Substitutions in an antibody Fv against a putative cyanobacterial endonuclease domain

A glutamate in a loop just past the end of a helix is the most distinctive residue of this site, with side chains from both antibody chains gathered around it. The target is a putative restriction endonuclease domain-containing protein from Cyanobacteriota, and the sequence may represent one domain of it. All structures and binding outcomes here are computed, and none has been measured in a laboratory.

Target sequence: MVTSVVQETSPHPPSLEDFLSHPQENMEWVDGQIIEKIGMTLRHSKIQARLARHWGNYILSNEQGGEVYTEALCRTNKQGRRPDVAYLTPELLTQYGNANFLPQSFPLIAEIASPDDSGEELFAKAKEYLESGSQEVWLVYPESRWIIIITQERHLLLTVGETASTQTVLPNFSVAIDELLA

Starting Fv: VH: EVQLVESGGGLVKPGGSLRLSCAASGFTFSDALMNWVRQAPGKGLEWVGRIYPKASGGPTDYAAPVKGRFTISRDDSKNTLYLQMNSLKSEDTAVYYCTTKLVDDGTRTLSDYWGQGTLVTVSS VL: QSVLTQPPSVSGAPGQRVTISCTGSSSNIGSGQWVYWYQQLPGTAPKLIIYGNDKRPSGVPDRFSASKSGPSASLAITGLQAEDEADYYCQSVEKGDTFTKVFGTGTKVTVL

Here is the predicted structure of the unmutated complex.
């Protein structure tokens, strides 16, 4: 597997633009380094799949349109990121649906915490997405069973027994936290 | 088996009111987004409005010709969708359908379900 | 009110291919909104035959197909059969403050 191990092939790391022009699967570009996204736990993978299914089913039944992605490459203001789950509006899908990467952040993103993530790292990533074109970011914490929803104007913390709902993009979607995180 | 059955149609004079019901069975009604669609005799389909699940806050949306005159509500304990029609006009004469789209989780395929319709006639 | 424009009728002999156009605008189909197609047999409620531009629900034969290009969509029926004689409607979503559903004007398919 070409991309699983080696990150050092030249005396200088590639620029963000060079990386985006020739992206490799499961790779991100973070502060000049190519980082492989590996080692998702079964719990992380399950919750990622469930959320993608819930958003995907909703765009079908609500006739909202657009598309749901997992691990799709986007350019933020400073990085090349692959958010765990993302929603692309019909307008952006028309413009960029055939592209290899989105040249901005996705309008709606979810990041699912793994045991190795620090809370500060996930909050910093959410802030980066919101500064780069996202309208709404979900931080999903499987161990604490919390969902934090962040927009430019609202910051919501939701827990067991509650329902997490989209605030801006993908309007009126909701999911019981117990159902998503079971 | 999914079933939707409309009732409450009939003849009403202009300016009058009527309430339609849609009885639902065979699916989890409380989770479903529900729509009303109408069809004037010999004419095409026209969307009337929708109501979201109460888990989403239960918001409603209406087509412009009926906004302010029609109200959609739901009673999840009775698996029943309602359409309250006020200030009726002759152009509201139509067969009224309740309808929903449901996703089969296993195949991620969409199916739609419609009732048989109930006729509302607005005539002086 | 926005409406999607369809021809009033199309016809074909059994076994032939017919197509039905659906013309929208930049505020619905042209903005990337999905297209749905419904078949309505005489005296019955409509039935969904295409969703998400080109996908078929279970039980819809593969002789029904659809596509979308820019602000327009098309439904094709190949191997035309007598039971295909019906009214056909396209549907999309109108972009605005709320997402409203908009239907096409309807096309009667006649099997000769």
């Amino acid at each position: 597997m070409v991309t699983s191990v080696v990150q050092e092939t030249s005396p200088h790391p590639p620029s963000l633009e060079d990386f985006l022009s020739h992206p490799q699967e499961n790779m991100e570009w973070v502060d000049g380094q190519i980082i492989e996204k590996i080692g998702m736990t079964l719990r992380h993978s399950k919750i990622q799949a469930r959320l993608a299914r819930h958003w995907g089913n909703y765009i079908l039944s609500n006739e909202q349109g657009g598309e749901v992605y997992t691990e799709a490459l986007c350019r933020t203001n400073k990085q090349g990121r692959r958010p765990d789950v993302a929603y692309l509006t019909p307008e952006l899908l028309t413009q960029y649906g055939n592209a290899n990467f989105l040249p901005q952040s996705f309008p709606l993103i979810a990041e699912i915490a793994s045991p190795d993530d620090s809370g500060e790292e996930l909050f910093a990533k959410a802030k980066e997405y919101l500064e780069s074109g996202s309208q709404e970011v979900w931080l999903v914490y499987p161990e604490s069973r919390w969902i934090i929803i962040i927009t430019q104007e609202r910051h919501l913390l939701l827990t067991v027994g509650e329902t997490a709902s989209t605030q801006t993009v993908l309007p009126n979607f909701s999911v019981a936290i117990d159902e998503l995180l079971a | 088996e999914v079933q939707l059955v409309e009732s409450g149609g009939g003849l009403v004079k202009p300016g009058g009111s009527l309430r339609l019901s849609c009885a639902a069975s065979g699916f989890t009604f409380s989770d479903a987004l529900m729509n009303w669609v109408r069809q004037a005799p010999g004419k095409g389909l026209e969307w009337v409005g929708r109501i979201y699940p109460k888990a989403s806050g239960g918001p409603t949306d209406y087509a412009a010709p009926v906004k302010g005159r029609f109200t959609i509500s739901r009673d999840d304990s009775k698996n029943t969708l309602y359409l309250q029609m006020n200030s009726l006009k002759s152009e509201d004469t139509a067969v009224y359908y309740c309808t929903t789209k449901l996703v089969d989780d296993g195949t991620r395929t969409l199916s739609d379900y419609w009732g048989q319709g109930t006729l509302v006639t607005v005539s002086s | 009110q926005s409406v999607l424009t369809q021809p009033p009728s199309v016809s074909g002999a059994p076994g032939q291919r017919v197509t039905i156009s659906c013309t929208g605008s930049s505020s619905n189909i042209g903005s990337g909104q999905w297209v749905y197609w419904y078949q309505q047999l005489p005296g019955t409620a409509p039935k969904l035959i295409i969703y998400g531009n080109d996908k078929r629900p279970s039980g819809v034969p593969d002789r029904f197909s659809a596509s979308k290009s820019g602000p327009s969509a098309s439904l094709a029926i190949t191997g035309l059969q007598a039971e295909d004689e019906a009214d056909y409607y396209c549907q999309s979503v109108e972009k605005g403050d709320t997402f409203t559903k908009v239907f096409g004007t309807g096309t009667k398919v006649t099997v000769l």

Numbering is sequential along each chain, with no antibody scheme applied. Binder residues are marked VH or VL, and unmarked residues belong to the target.

The glutamate is Glu63, which at the start forms salt bridges with VH Lys101 and VL Lys101. CDR-H3 lies along the preceding helix, from Arg53 to Leu60. CDR-H2 reaches Asn172 and the strand residue Ser174, while CDR-L1 approaches another helix at Pro90. Each trial makes one substitution in the incumbent, the best design so far, and is compared with it.

Trial 1. VL G32L, in CDR-L1, is predicted to be strongly deleterious. The glycine only grazes Pro90 and Thr94, and with leucine in its place the complex cannot be modelled with confidence. There may be no room for a side chain against this helix, or the loop may need a backbone shape that glycine permits. The starting design remains the incumbent.

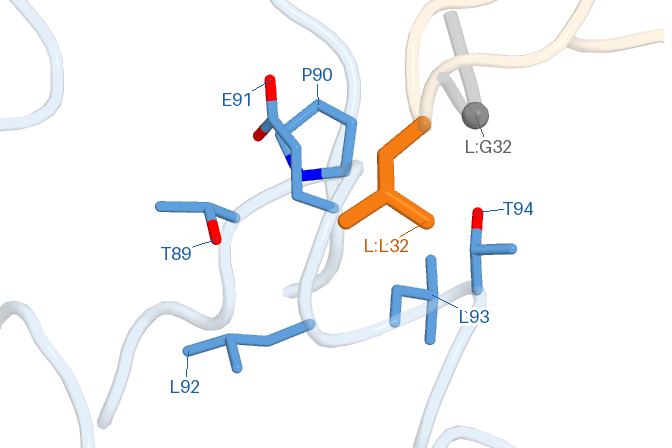
VL G32L overlaid on the incumbent's pose near target Pro90, Glu91 and Thr94, with the old side chain in gray, the new one in orange and target residues in blue. The close-ups each come from a single predicted structure, whose polar contacts are dashed; the description keeps to bonds found in a majority of the models.

Trial 2. With VL K101T, in CDR-L3, computed binding goes down sharply. The lysine forms a salt bridge with Glu63, whereas the threonine variant yields no reliable binding geometry. Threonine is short and uncharged, so the likely cost is the loss of a positive partner for the carboxylate. Lysine stays.

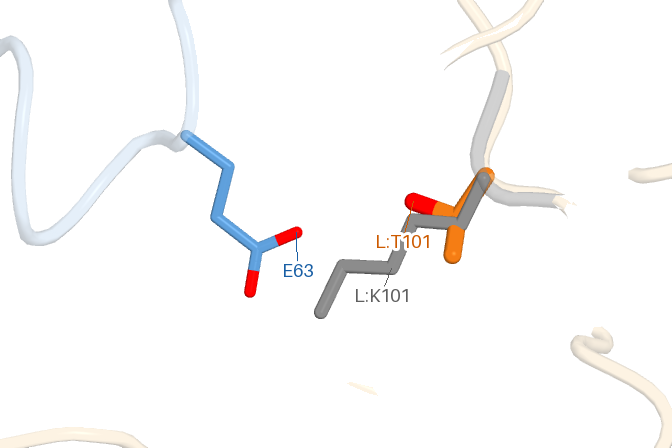
VL K101T overlaid on the incumbent's pose beside target Glu63.

Trial 3. VL W34H, in CDR-L1, is predicted to be neutral. Like tryptophan, histidine rests against Ile59, Leu60 and Gly65, and it adds a hydrogen bond to the Gly66 backbone. Elsewhere, gains such as a hydrogen bond from VL Tyr36 to the Leu60 backbone come with losses, including the one between VH Tyr52 and Asn62. A smaller, more polar ring appears adequate here but offers no net advantage, and tryptophan is retained.

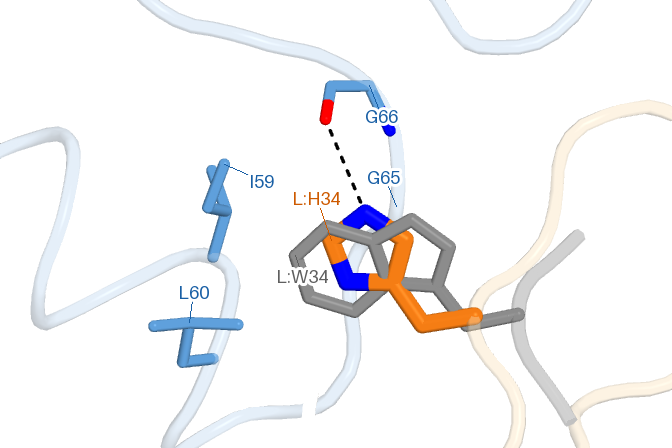
VL W34H with target Ile59, Leu60, Gly65 and Gly66.

Trial 4. The variant carrying VL F99D, in CDR-L3, is predicted to bind far worse. Phenylalanine lies against Gln64, while aspartate leaves the placement of the Fv uncertain. The substitution both removes a ring and brings a negative charge toward the Glu63 loop, and this trial alone cannot separate the two effects. The incumbent is unchanged.

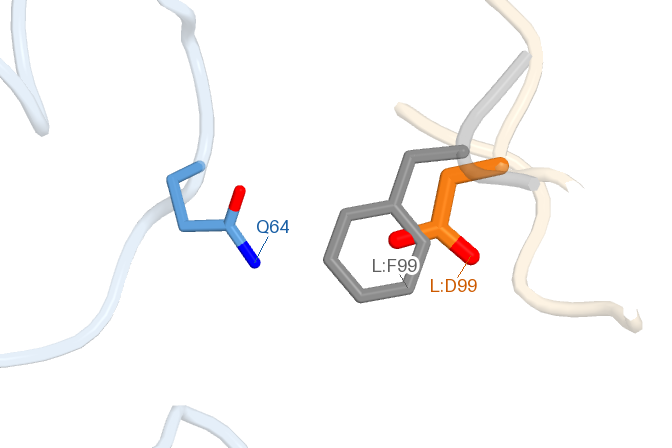
VL F99D overlaid on the incumbent's pose beside target Gln64.

Trial 5. VH L33I, in CDR-H1, is predicted to be beneficial. Both isomers pack against Asn62 at the end of the helix. VL Phe99 gains contact with Pro171, and VH Tyr52 loses its hydrogen bond to Asn62. Branching closer to the backbone may seat the neighboring loops differently, but the contacts do not clearly explain the gain. This variant becomes the incumbent.

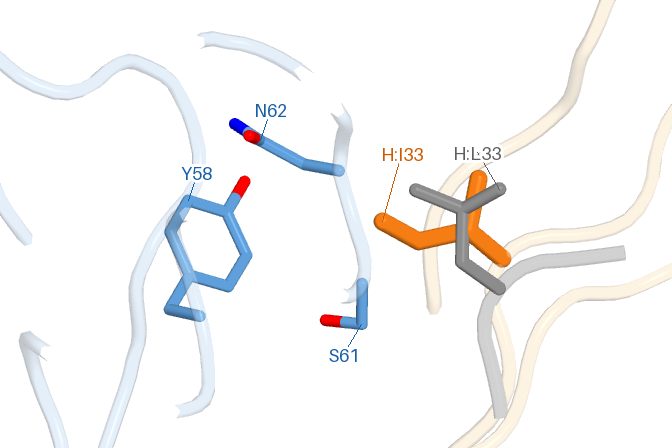
VH L33I with target Tyr58, Ser61 and Asn62.

Trial 6. Computed binding goes up with VH A55L, in CDR-H2. Alanine scarcely reaches Thr163, Ser165 and Ser174. Leucine packs against Thr163, Ser174 and Val175, and its backbone forms a hydrogen bond with Ser174. VH Tyr52 also regains its hydrogen bond to Asn62 and leans on that residue. The larger aliphatic side chain probably covers strand surface that alanine leaves open. The substitution is carried forward with VH L33I.

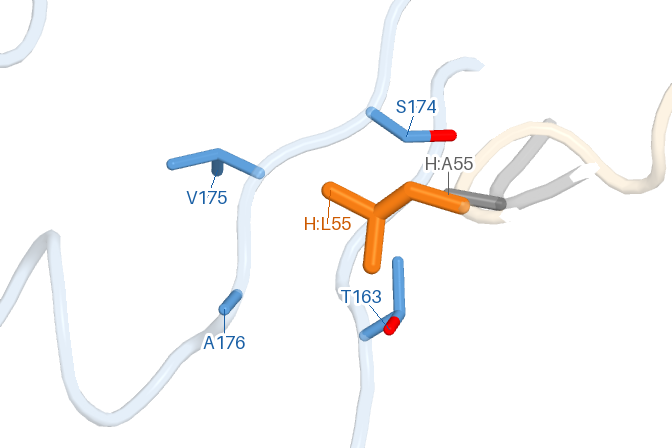
VH A55L with target Thr163, Ser174, Val175 and Ala176.

Trial 7. VH L110H, in CDR-H3, is predicted to be highly deleterious. Leucine sits against Leu60, but histidine makes only slight contact, and the framework residue VL Tyr51 loses its hold on Leu60 too. A polar ring seems to disrupt the hydrophobic cluster around this helix residue. The incumbent keeps its leucine.

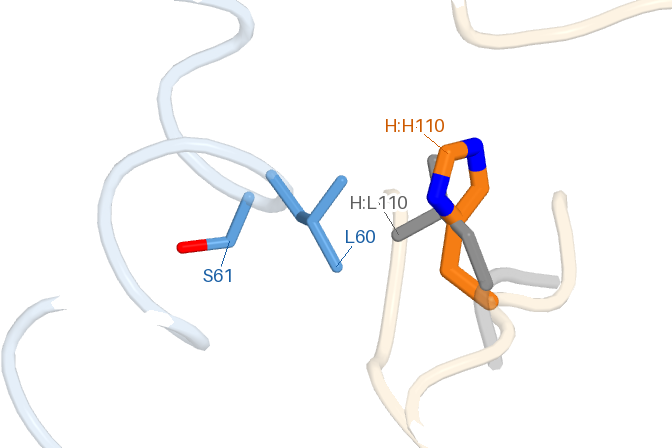
VH L110H with target Leu60 and Ser61.

Trial 8. VL Q91N, in CDR-L3, leaves computed binding about the same. Glutamine donates a hydrogen bond to Glu63, which asparagine, one methylene shorter, hardly reaches. VL Phe99 also loses contact with Gln64. The hydrogen bond appears dispensable, perhaps because the lysines already satisfy the carboxylate. Glutamine is retained.

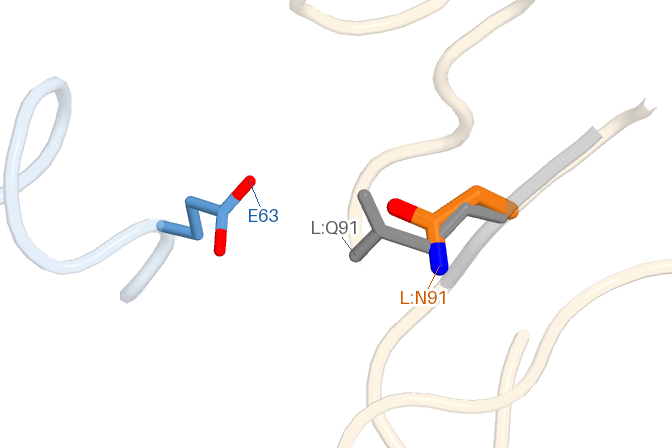
VL Q91N beside target Glu63.

Trial 9. With VH L55Y, in CDR-H2, the Fv is predicted to bind worse. Tyrosine keeps the packing on Ser174 but gives up leucine's contacts with Thr163 and Val175 and its backbone hydrogen bond. A new backbone hydrogen bond between VL Ser31 and Glu91 does not make up the difference. Since leucine outperforms both alanine and tyrosine, the strands seem to suit a branched side chain of intermediate size. Leucine stays.

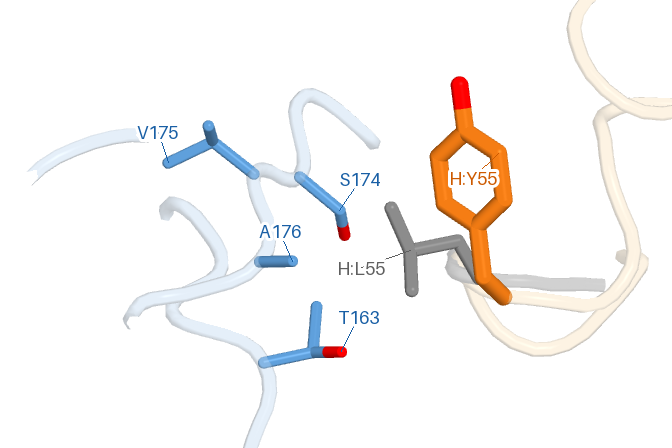
VH L55Y with target Thr163, Ser174, Val175 and Ala176.

Trial 10. VL S31P, in CDR-L1, makes computed binding go down steeply. Serine only brushes Pro90, Glu91 and Thr94, yet the proline variant has no dependable modelled pose. Proline restricts the backbone and removes its amide hydrogen, so it may distort the loop. As at neighboring VL Gly32, sparse contact does not mean that a position is free to change. The incumbent stands.

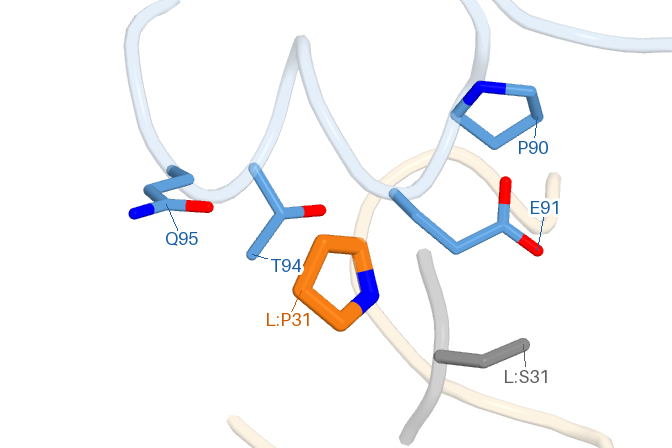
VL S31P overlaid on the incumbent's pose near target Pro90, Glu91, Thr94 and Gln95.

Trial 11. The variant carrying VL Y36S, in CDR-L1, is predicted to bind better. Tyrosine presses against Glu63, whereas serine is almost out of reach. VL Trp34 trades contact with Ile59 for contact with Glu63, and VL Gln33 gains a hydrogen bond to Glu91. VL Gln91 loses its hydrogen bond to Glu63, and VL Lys101 loses its packing there but keeps the salt bridge. Removing the ring may relieve crowding around the glutamate and let CDR-L1 settle differently. This variant is the new incumbent.

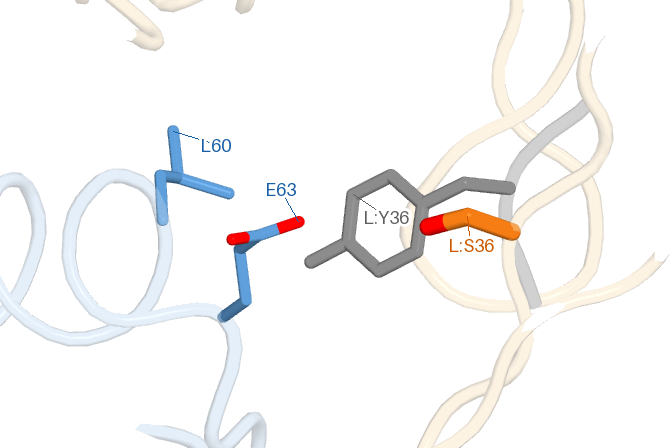
VL Y36S with target Leu60 and Glu63.

Trial 12. VL F99H, in CDR-L3, is predicted to be neutral. Phenylalanine packs against Gln64 and Pro171. Histidine keeps only the Gln64 packing, but forms hydrogen bonds with Gln64 and with the backbone of Asn62 and Glu63. VL Gln91 regains its bond to Glu63, while VH Val103 leaves Ser61. The new polar contacts may do no more than repay the lost packing and the cost of displacing water. Phenylalanine is retained.

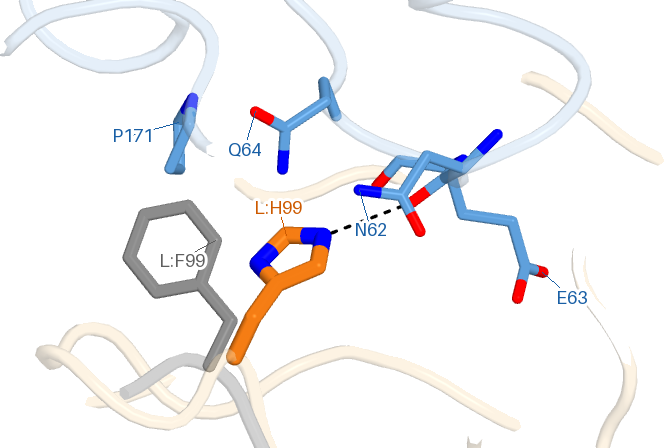
VL F99H with target Asn62, Glu63, Gln64 and Pro171.

Trial 13. Computed binding goes down by a large margin with VL K101N, in CDR-L3. Asparagine replaces the salt bridge to Glu63 with a hydrogen bond, and VH Val103 loses contact with Ser61. Together with the threonine result, this suggests that an uncharged donor cannot stand in for the positive charge. The substitution is not kept.

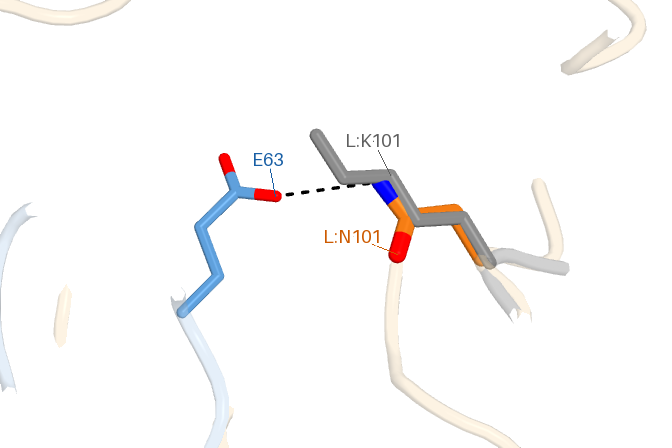
VL K101N beside target Glu63.

Trial 14. VH Y52N, in CDR-H2, is predicted to be strongly deleterious. Both side chains pack against Asn172. Across the interface, VL Gln33 loses its hydrogen bond to Glu91 and VL Trp34 returns to Ile59. These shifts do not readily account for so large a drop, although the ring may supply surface coverage or loop support that a small amide cannot. Tyrosine stays.

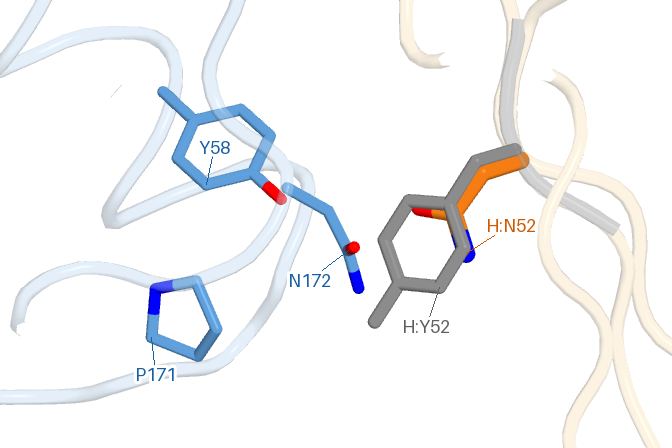
VH Y52N with target Tyr58, Pro171 and Asn172.

Trial 15. With VL K101L, in CDR-L3, the Fv is predicted to bind worse. The salt bridge disappears, and leucine makes only marginal contact with Glu63. VL Gln91 recovers its hydrogen bond to Glu63 and VL Gln33 packs against Pro90, while VH Val103 leaves Ser61. These gains may explain why the penalty is milder than for threonine or asparagine. Every uncharged replacement tried still falls short of lysine, which is retained.

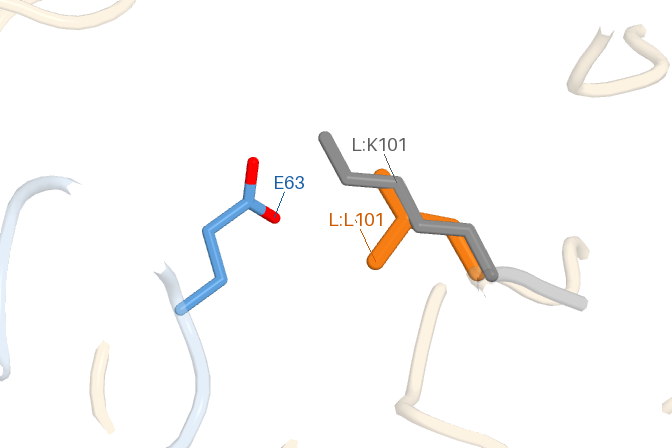
VL K101L beside target Glu63.

Trial 16. VL F99N, in CDR-L3, is predicted to make little difference. Phenylalanine's packing on Gln64 and Pro171 gives way to a glancing contact with Pro171. Because both asparagine and histidine are tolerated, the aspartate penalty more plausibly reflects negative charge near Glu63 than loss of the ring, although aspartate was tried in an earlier background. The incumbent is unchanged.

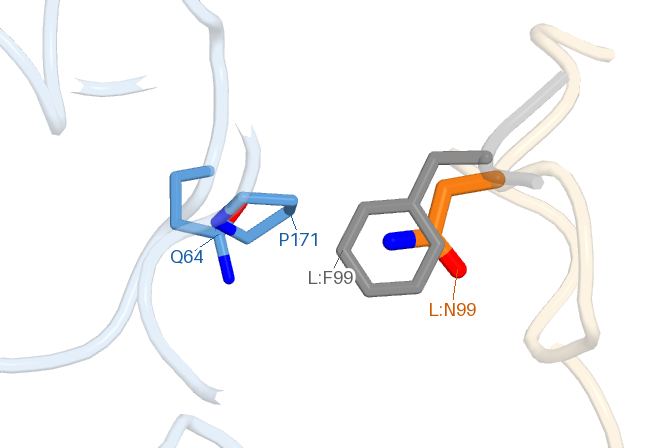
VL F99N with target Gln64 and Pro171.

The best design overall is that of trial 11, which combines VH L33I, VH A55L and VL Y36S. It is predicted to bind far better than the starting Fv, and its interface is modelled with confidence.

Final Fv: VH: EVQLVESGGGLVKPGGSLRLSCAASGFTFSDAIMNWVRQAPGKGLEWVGRIYPKLSGGPTDYAAPVKGRFTISRDDSKNTLYLQMNSLKSEDTAVYYCTTKLVDDGTRTLSDYWGQGTLVTVSS VL: QSVLTQPPSVSGAPGQRVTISCTGSSSNIGSGQWVSWYQQLPGTAPKLIIYGNDKRPSGVPDRFSASKSGPSASLAITGLQAEDEADYYCQSVEKGDTFTKVFGTGTKVTVL

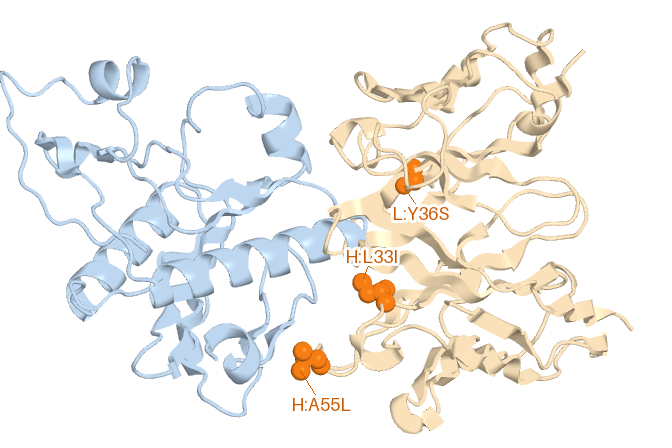
The whole final complex, with the target in pale blue, the binder in pale orange and the side chains that differ from the start as orange spheres.

Against this target, the predictions favor a positive charge at VL 101 to pair with Glu63, and a small serine over tyrosine nearby at VL 36. They favor hydrophobic cover for Leu60, supplied by VH Leu110 together with VL Tyr51, VH Val103 and VL Trp34. On the VH side, they prefer isoleucine at 33 against Asn62, tyrosine at 52 against Asn172, and leucine at 55 across Thr163, Ser174 and Val175. The final model also holds salt bridges from VH Lys101 to Glu63, VH Asp105 to Arg53 and VL Lys95 to Glu91, along with hydrogen bonds from VH Ser56 to Asn172 and Ser174, but no trial tests these positions.

There is some latitude at VL 34, VL 91 and VL 99, where uncharged polar replacements bring no predicted gain or loss. The predictions argue against removing the charge at VL 101, placing an acid at VL 99, putting a polar ring at VH 110, shrinking VH 52 to a small amide or enlarging VH 55 to tyrosine. They also disfavor proline at VL 31 and a bulky side chain at VL 32, where CDR-L1 passes the Pro90 helix.